Student: How does a binder grip a site where acidic side chains crowd around a few greasy ones? That is the problem posed by this KHA domain-containing protein from asterids.

The target sequence, possibly a single domain, is: MMAEKAYKRKCTVYPFHPWDRKDNTKHGVVLWVPHSIEALVESAVEHLKVSMDSFLFLTEDAAKILDVNMICDNQKLYLITESQ

The starting nanobody, numbered sequentially like the target, is: QVQLVESGGGLVQTGGSLRLSCAASGRTSSLRKVGWFRQAPGKEREFVSSISWRYGSTFYANSVKGRFTISRDNAKNTVYLQMNSLKAEDTAVYYCAAATKIVSSSELEEKADYWGQGTQVTVSS

Modelled complex:
């Protein structure tokens, strides 16, 4: 592990639930992981060209990610709207 | 409720500069994204630029990248559009729009909750 500087991490964000059938026309976007989960959602919706009232990031196992520090390099994330 | 008031439009020569302001008042803490649109006579309204209300991240239409800069003054609840190297094709009425939803720039026009009345920018040779 390099001591001088933390590595930038990348993630891939998909605009659907991880257990939904994959649509060939819906691609994820690769994003640098920013310093906050709120900044991540704003970047994700911009690049995915979507909108939402509320959000949740899930892992492939549908576990919630609430803090960007829990995102591993090259991790797949699934962005969904929470139920109202 | 939020009100948006644009100002700063006017006449300028090609190559000149203008700075537009969009002053937001009311429940401005509810805003998520603010953007600028423009409409030339006989044309559809088009996206120019947007800024995250909370985080300040910016996005630009390709036609204005490198020439226009969007910014926000948090203390004044005002969004600015600095327009440099102006061209005749920049002539339009410029509108400020704001959304309270988490929205992409491509959906901002459809999803905006608030619109200003517009300010005319005219670029002459």
């Amino acid at each position: 592990m390099m001591a001088e500087k933390a590595y930038k991490r990348k993630c891939t964000v998909y605009p659907f639930h991880p257990w939904d059938r994959k649509d060939n026309t819906k691609h994820g976007v690769v994003l640098w992981v920013p310093h906050s989960i709120e900044a991540l959602v704003e970047s994700a919706v911009e690049h995915l060209k979507v909108s939402m009232d509320s959000f949740l990031f899930l892992t492939e196992d549908a576990a919630k990610i609430l803090d960007v520090n829990m995102i591993c390099d090259n991790q797949k994330l699934y962005l969904i709207t929470e139920s109202q | 409720q939020v009100q948006l008031v644009e100002s700063g439009g006017g006449l300028v020569q090609t190559g000149g500069s203008l700075r537009l302001s969009c002053a937001a008042s009311g429940r401005t803490s509810s805003l998520r994204k603010v953007g600028w649109f423009r409409q030339a006579p006989g044309k559809e309204r088009e996206f120019v630029s947007s800024i995250s209300w909370r985080y300040g991240s910016t996005f630009y239409a390709n036609s204005v990248k490198g020439r226009f800069t969007i910014s926000r003054d948090n203390a004044k609840n005002t969004v600015y559009l600095q327009m440099n190297s102006l061209k005749a094709e920049d002539t339009a009425v410029y509108y400020c729009a704001a959304a309270t939803k988490i929205v992409s720039s491509s959906e901002l026009e459809e999803k905006a909750d608030y619109w200003g009345q517009g300010t005319q920018v005219t670029v002459s040779s």

Tutor: It has to cover the nonpolar surface while accommodating the charges. Initially, the nanobody's CDR1 and CDR2 loops face the target's helical Glu38, Glu42 and Glu46, while CDR3 reaches Val41, Val45 and the loop from Lys49 to Phe55. All structures here are modeled, so every effect on binding is a prediction rather than a measurement.

Student: Call the best design so far the parent. What does Y55E do in the first round?

Tutor: The predicted effect is neutral, and the parent stays. In CDR2, Tyr55 lies against the target's Glu38 and Glu42. Glutamate instead touches Glu38 and Ala39 and hydrogen-bonds to Ser36, while the binder's Ser52 loses its hydrogen bond to Glu42. The gain and loss may cancel.

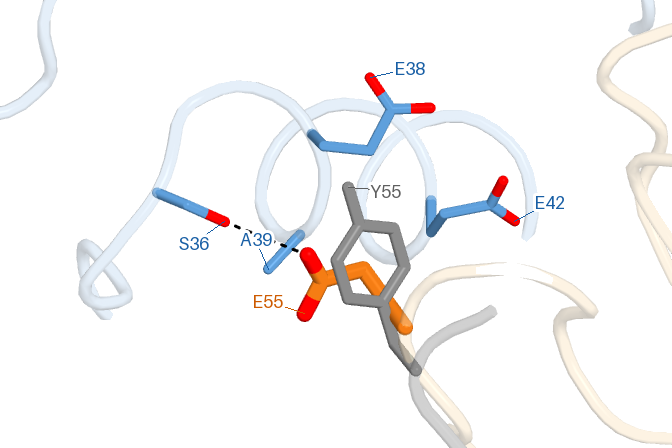
Y55E beside target Ser36, Glu38, Ala39 and Glu42, with the old side chain gray, the new one orange and target residues blue. Here and below, any dashes link polar atoms that lie close in one sampled model; only those that persist from model to model count as bonds in the text.

Student: What about I102F with S104W?

Tutor: The calculation strongly disfavors them. In CDR3, Ile102 sits among the target's Val41, Val45, Met52 and Phe55, and Ser104 meets Glu46 and Lys49. Their backbones hydrogen-bond to those of Met52 and Val50, respectively. The variant cannot be placed reliably, so crowding by the two rings is only a guess.

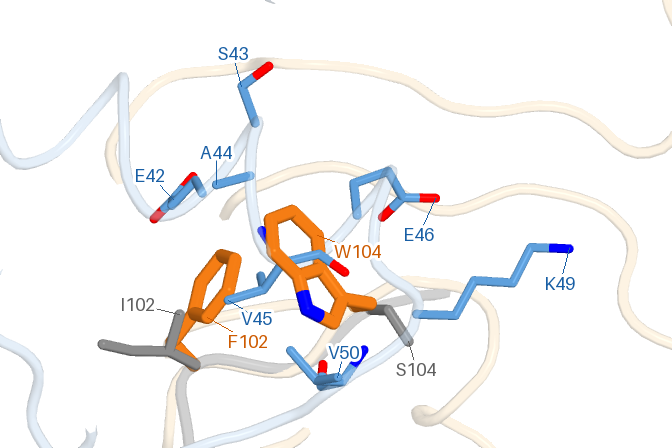
I102F and S104W laid onto the parent's pose, near target Val45, Glu46, Lys49 and Val50.

Student: And Y55H together with K111P?

Tutor: That design is far less likely to bind, by the model. Tyr55 rests on the target helix, while Lys111 in CDR3 only grazes the target's Ser51. No dependable arrangement emerges for their replacements. Proline restricts the backbone and might distort CDR3, but histidine could also contribute.

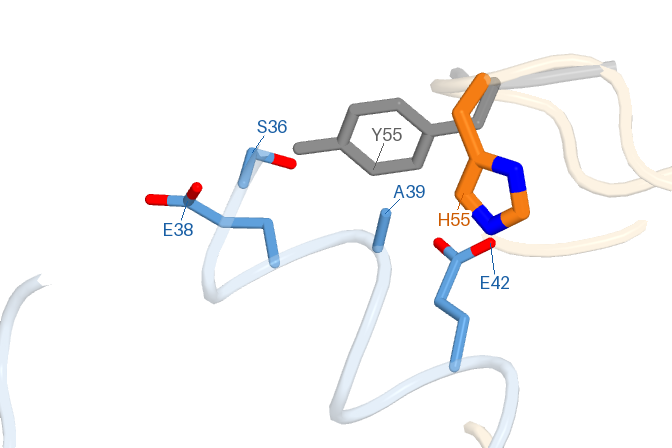
Y55H overlaid on the parent's pose, with target Ser36, Glu38, Ala39 and Glu42.

Student: How do F59R and S104T fare?

Tutor: They are expected to hurt badly. Phe59 in CDR2 and Ser104 both contact the target's Glu46. Arginine might seem a natural partner for that acid, and threonine adds only a methyl group, yet the complex becomes too uncertain for its contacts to explain the loss.

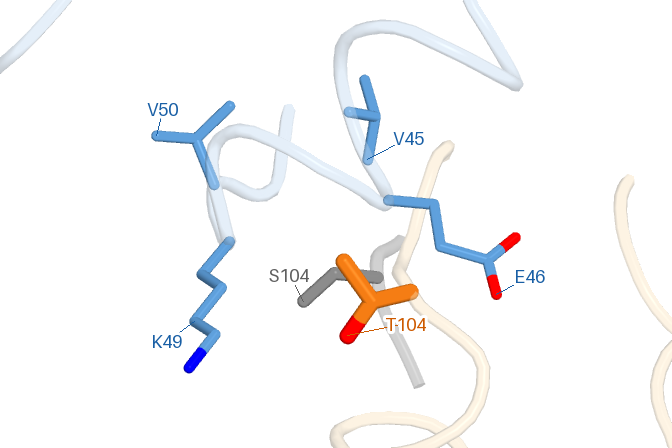
S104T with target Val45, Glu46, Lys49 and Val50.

Student: What comes of R32Y and Y55V?

Tutor: Predicted binding is essentially unchanged, so neither is kept. In CDR1, Arg32 scarcely reaches the target's Glu42, whereas tyrosine hydrogen-bonds to it, and the binder's Lys33 gains a salt bridge there. Val55 touches the target's Glu38 and Ala39 but gives up Glu42. Extra polar contacts need not bring a net gain.

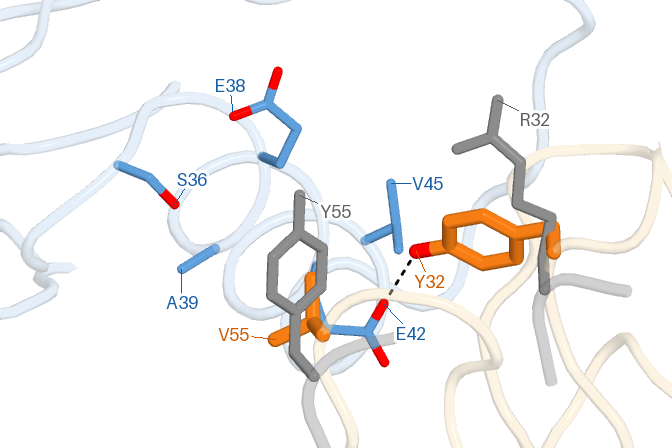
R32Y and Y55V near target Glu38, Ala39 and Glu42.

Student: What happens with S52E and E107H?

Tutor: The predicted effect is negative. Ser52 in CDR2 hydrogen-bonds to the target's Glu42, and glutamate puts a like charge there instead. In CDR3, Glu107 hydrogen-bonds to both the backbone and side chain of the target's Ser51; histidine loses those bonds and keeps only the contact with Val50. Either change could be costly.

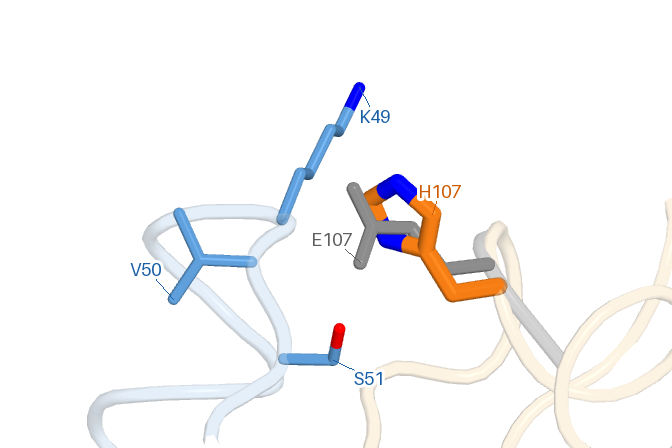
E107H beside target Lys49, Val50 and Ser51.

Student: How about I102V with S105Y?

Tutor: This pair is computed to be very unfavorable. Valine shortens the side chain facing the target's hydrophobic patch, and tyrosine replaces CDR3's Ser105, which bonds to the target's Glu46 through both backbone and hydroxyl. With no trustworthy placement of the variant, the cause stays open.

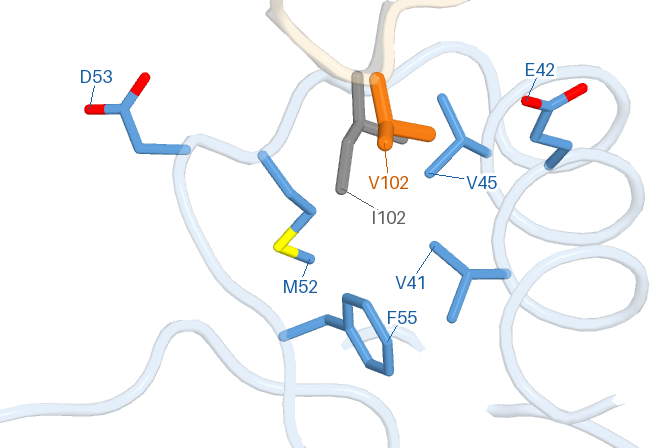
I102V among target Val41, Val45, Met52 and Phe55.

Student: And the round with V103Y and S106W?

Tutor: It is disfavored by the calculation. Within CDR3, Trp106 leans on the target's Lys49, which serine hardly reaches, but Tyr103 loses valine's contact with Ser51 and merely brushes Val45. The binder's Ile102 also loses its packing and backbone bond with Met52, suggesting that the added bulk shifts the loop.

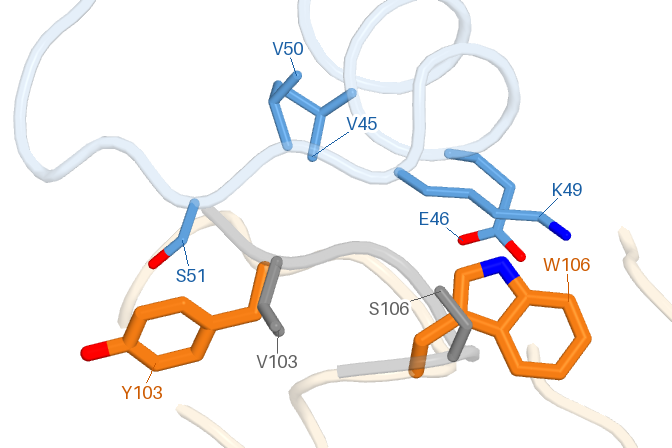
V103Y and S106W with target Val45, Lys49 and Ser51.

Student: What does I102W do alone?

Tutor: It is expected to help, and this design becomes the parent. Tryptophan retains isoleucine's contacts with the target's Val41, Val45, Met52 and Phe55, including the backbone bond to Met52, and extends to Glu38, Glu42 and Ser54. Covering more surface with that bond intact plausibly explains the gain.

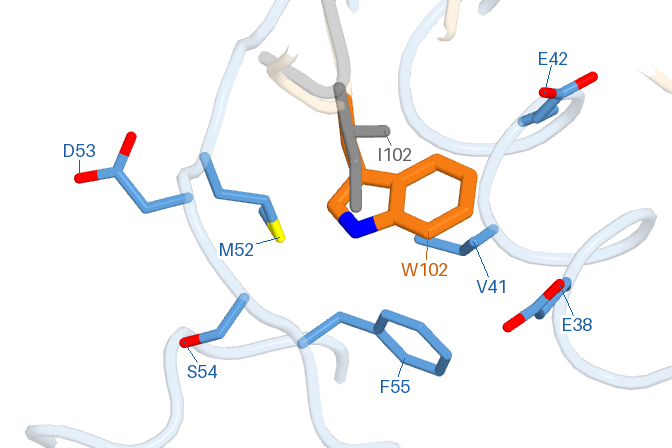
I102W among target Glu38, Val41, Glu42, Met52, Ser54 and Phe55.

Student: What does Y55I do to that parent?

Tutor: It makes little computed difference and is not carried forward. Tyr55 here touches the target's Glu38, Ala39 and Glu42; isoleucine keeps Glu38 and Ala39. An aromatic ring seems dispensable at this position.

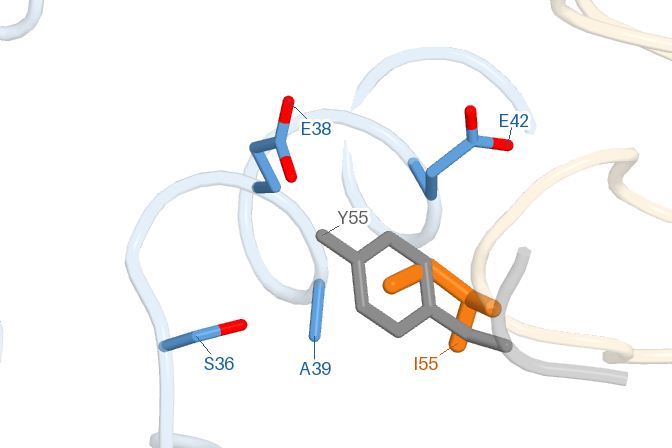
Y55I next to target Glu38, Ala39 and Glu42.

Student: And K101Y?

Tutor: The predicted effect is strongly negative. Lys101 in CDR3 lies against the target's Asp53 and forms a salt bridge with it. Tyrosine cannot supply that charge, and the model finds no convincing fit for the variant. The lost bridge, the rigid ring or both might be responsible.

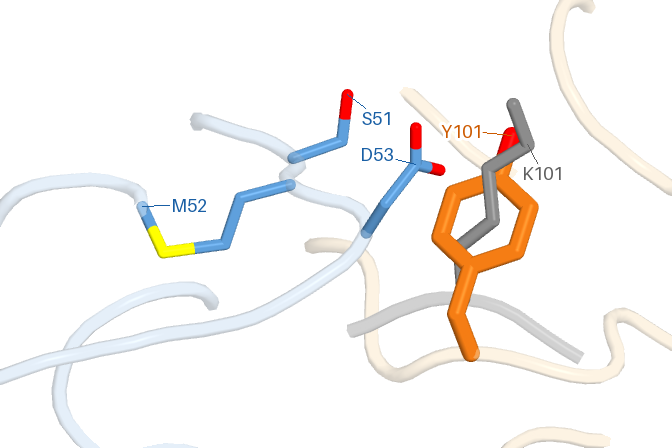
K101Y laid onto the parent's pose, beside target Ser51, Met52 and Asp53.

Student: What follows from Y55L with W102L?

Tutor: The calculation favors them, and both enter the parent. Leu55 preserves tyrosine's helix contacts. Leu102 covers less than tryptophan but holds the target's Val41, Met52 and Phe55, along with the backbone bond. Meanwhile, the binder's Arg32 gains a salt bridge to Glu38, and its Ser104 reaches Val45. Smaller side chains may let the loops settle better, though neither substitution can take sole credit.

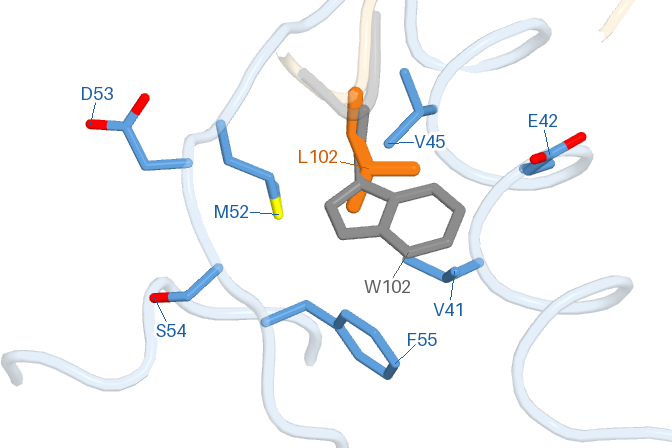
W102L with target Val41, Val45, Met52 and Phe55.

Student: How does the model treat F59Y and K101M?

Tutor: They are computed to be favorable, and both are carried forward. Tyr59 rests on the target's Glu46 as phenylalanine does. Met101 trades the salt bridge for packing along the target's Ser51, Met52 and Asp53, and the binder's Lys111 now settles against Ser51. So position 101 does not seem to require a charge. A flexible chain may fit where tyrosine's ring does not, although the gain belongs to the pair.

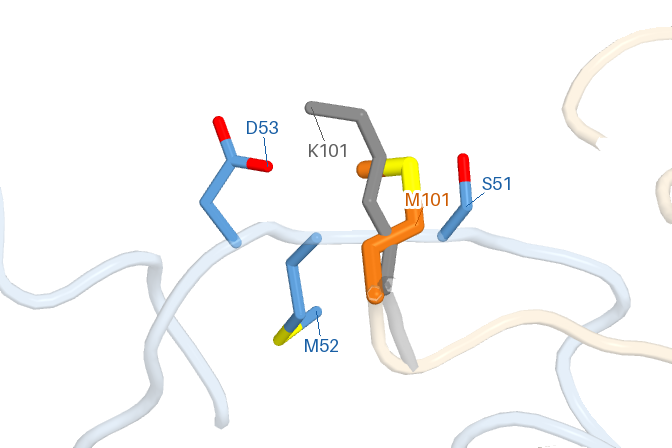
K101M alongside target Ser51, Met52 and Asp53.

Student: What about E107L?

Tutor: By the model, that variant is much less likely to bind. Leucine has no side-chain oxygens to accept the hydrogen bonds that Glu107 receives from the target's Ser51. No reliable complex results, which suggests that those bonds help position CDR3.

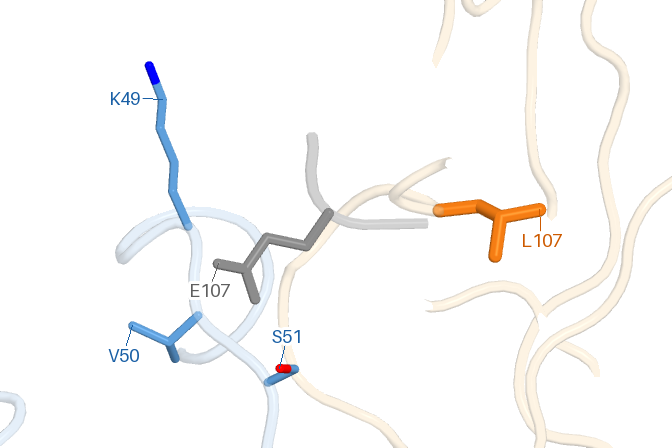
E107L overlaid on the parent's pose, near target Lys49, Val50 and Ser51.

Student: And if S105T accompanies E107L?

Tutor: The pair is heavily disfavored by the calculation, again without a dependable structure. The parent's Ser105 and Glu107 bond to the target's Glu46 and Ser51, respectively. Threonine retains a hydroxyl but offers no rescue. Since E107L alone is so damaging, this says little about threonine itself.

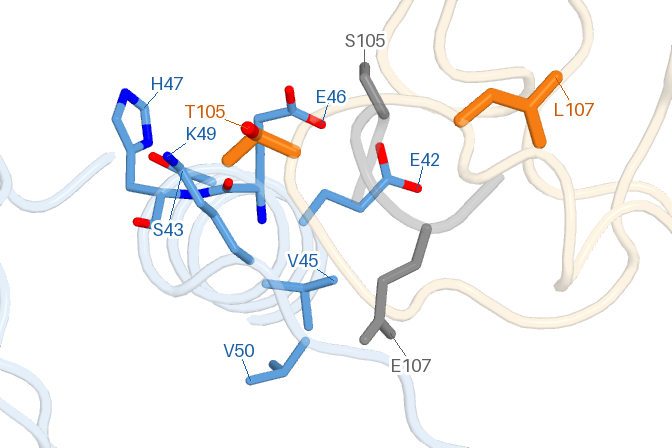
S105T and E107L laid onto the parent's pose, with target Glu46, Lys49 and Val50.

Student: What do L102F and S105H give?

Tutor: They are expected to hurt. Phe102 keeps leucine's contacts and adds the target's Glu42 and Val45, while His105 maintains the hydrogen bonds to Glu46 and presses against it. The binder's Arg54 gains contact with Glu38, and its Ser104 loses Val45. These contacts do not clearly explain the decline.

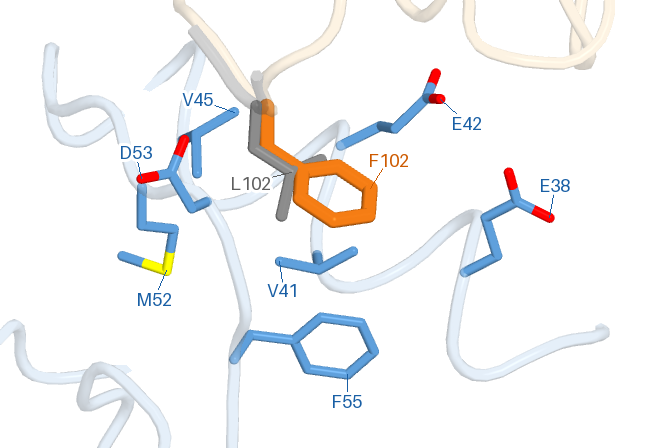
L102F among target Val41, Glu42, Val45, Met52 and Phe55.

Student: How do S52K and S106T turn out?

Tutor: Their predicted effect is sharply negative, so the parent stands. Lys52 touches the target's Glu42 but loses serine's hydrogen bond and forms no salt bridge. Thr106, like serine, only skims the target's Lys49. The binder's Ser104 and Lys111 also lose their packing on Val45 and Ser51, respectively. Lysine may be too long here, though it is not tested alone.

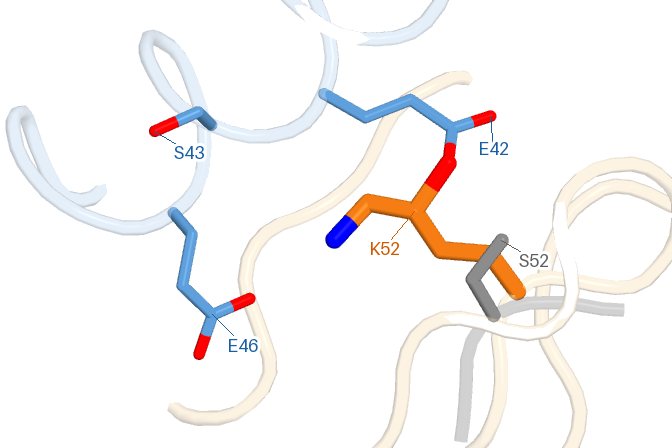
S52K near target Glu42, Ser43 and Glu46.

Student: Which design is best overall?

Tutor: The one carrying Y55L, F59Y, K101M and I102L relative to the start. It is far more likely to bind, by the model, and its interface is predicted with confidence.

Its sequence is: QVQLVESGGGLVQTGGSLRLSCAASGRTSSLRKVGWFRQAPGKEREFVSSISWRLGSTYYANSVKGRFTISRDNAKNTVYLQMNSLKAEDTAVYYCAAATMLVSSSELEEKADYWGQGTQVTVSS

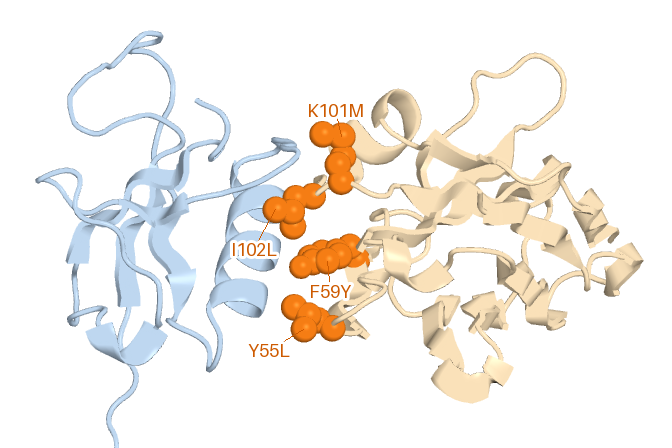
The whole final complex, with the target pale blue, the binder pale orange and side chains that differ from the start as orange spheres.

Student: So what does this target want from a binder?

Tutor: The predictions favor a CDR3 that bonds backbone to backbone with the target's Val50 and Met52 and sets a hydrophobic residue at 102 against Val41, Met52 and Phe55. Leucine serves there in the best design, and tryptophan improves on isoleucine. Beside it, position 101 appears to suit flexible methionine or lysine rather than tyrosine.

Around that center, they favor keeping the binder's polar partners: Glu107 for the target's Ser51, Ser52 for Glu42, and Lys33 and Ser105 for Glu46, with an aromatic residue at 59 alongside. Binder position 55 tolerates several kinds of side chain.

They argue against leucine at 107 and, less firmly because the evidence comes from paired substitutions, against long charged residues at 52, bulky rings from 103 to 106, and proline at 111. Added contact seems to pay only when the existing fit survives.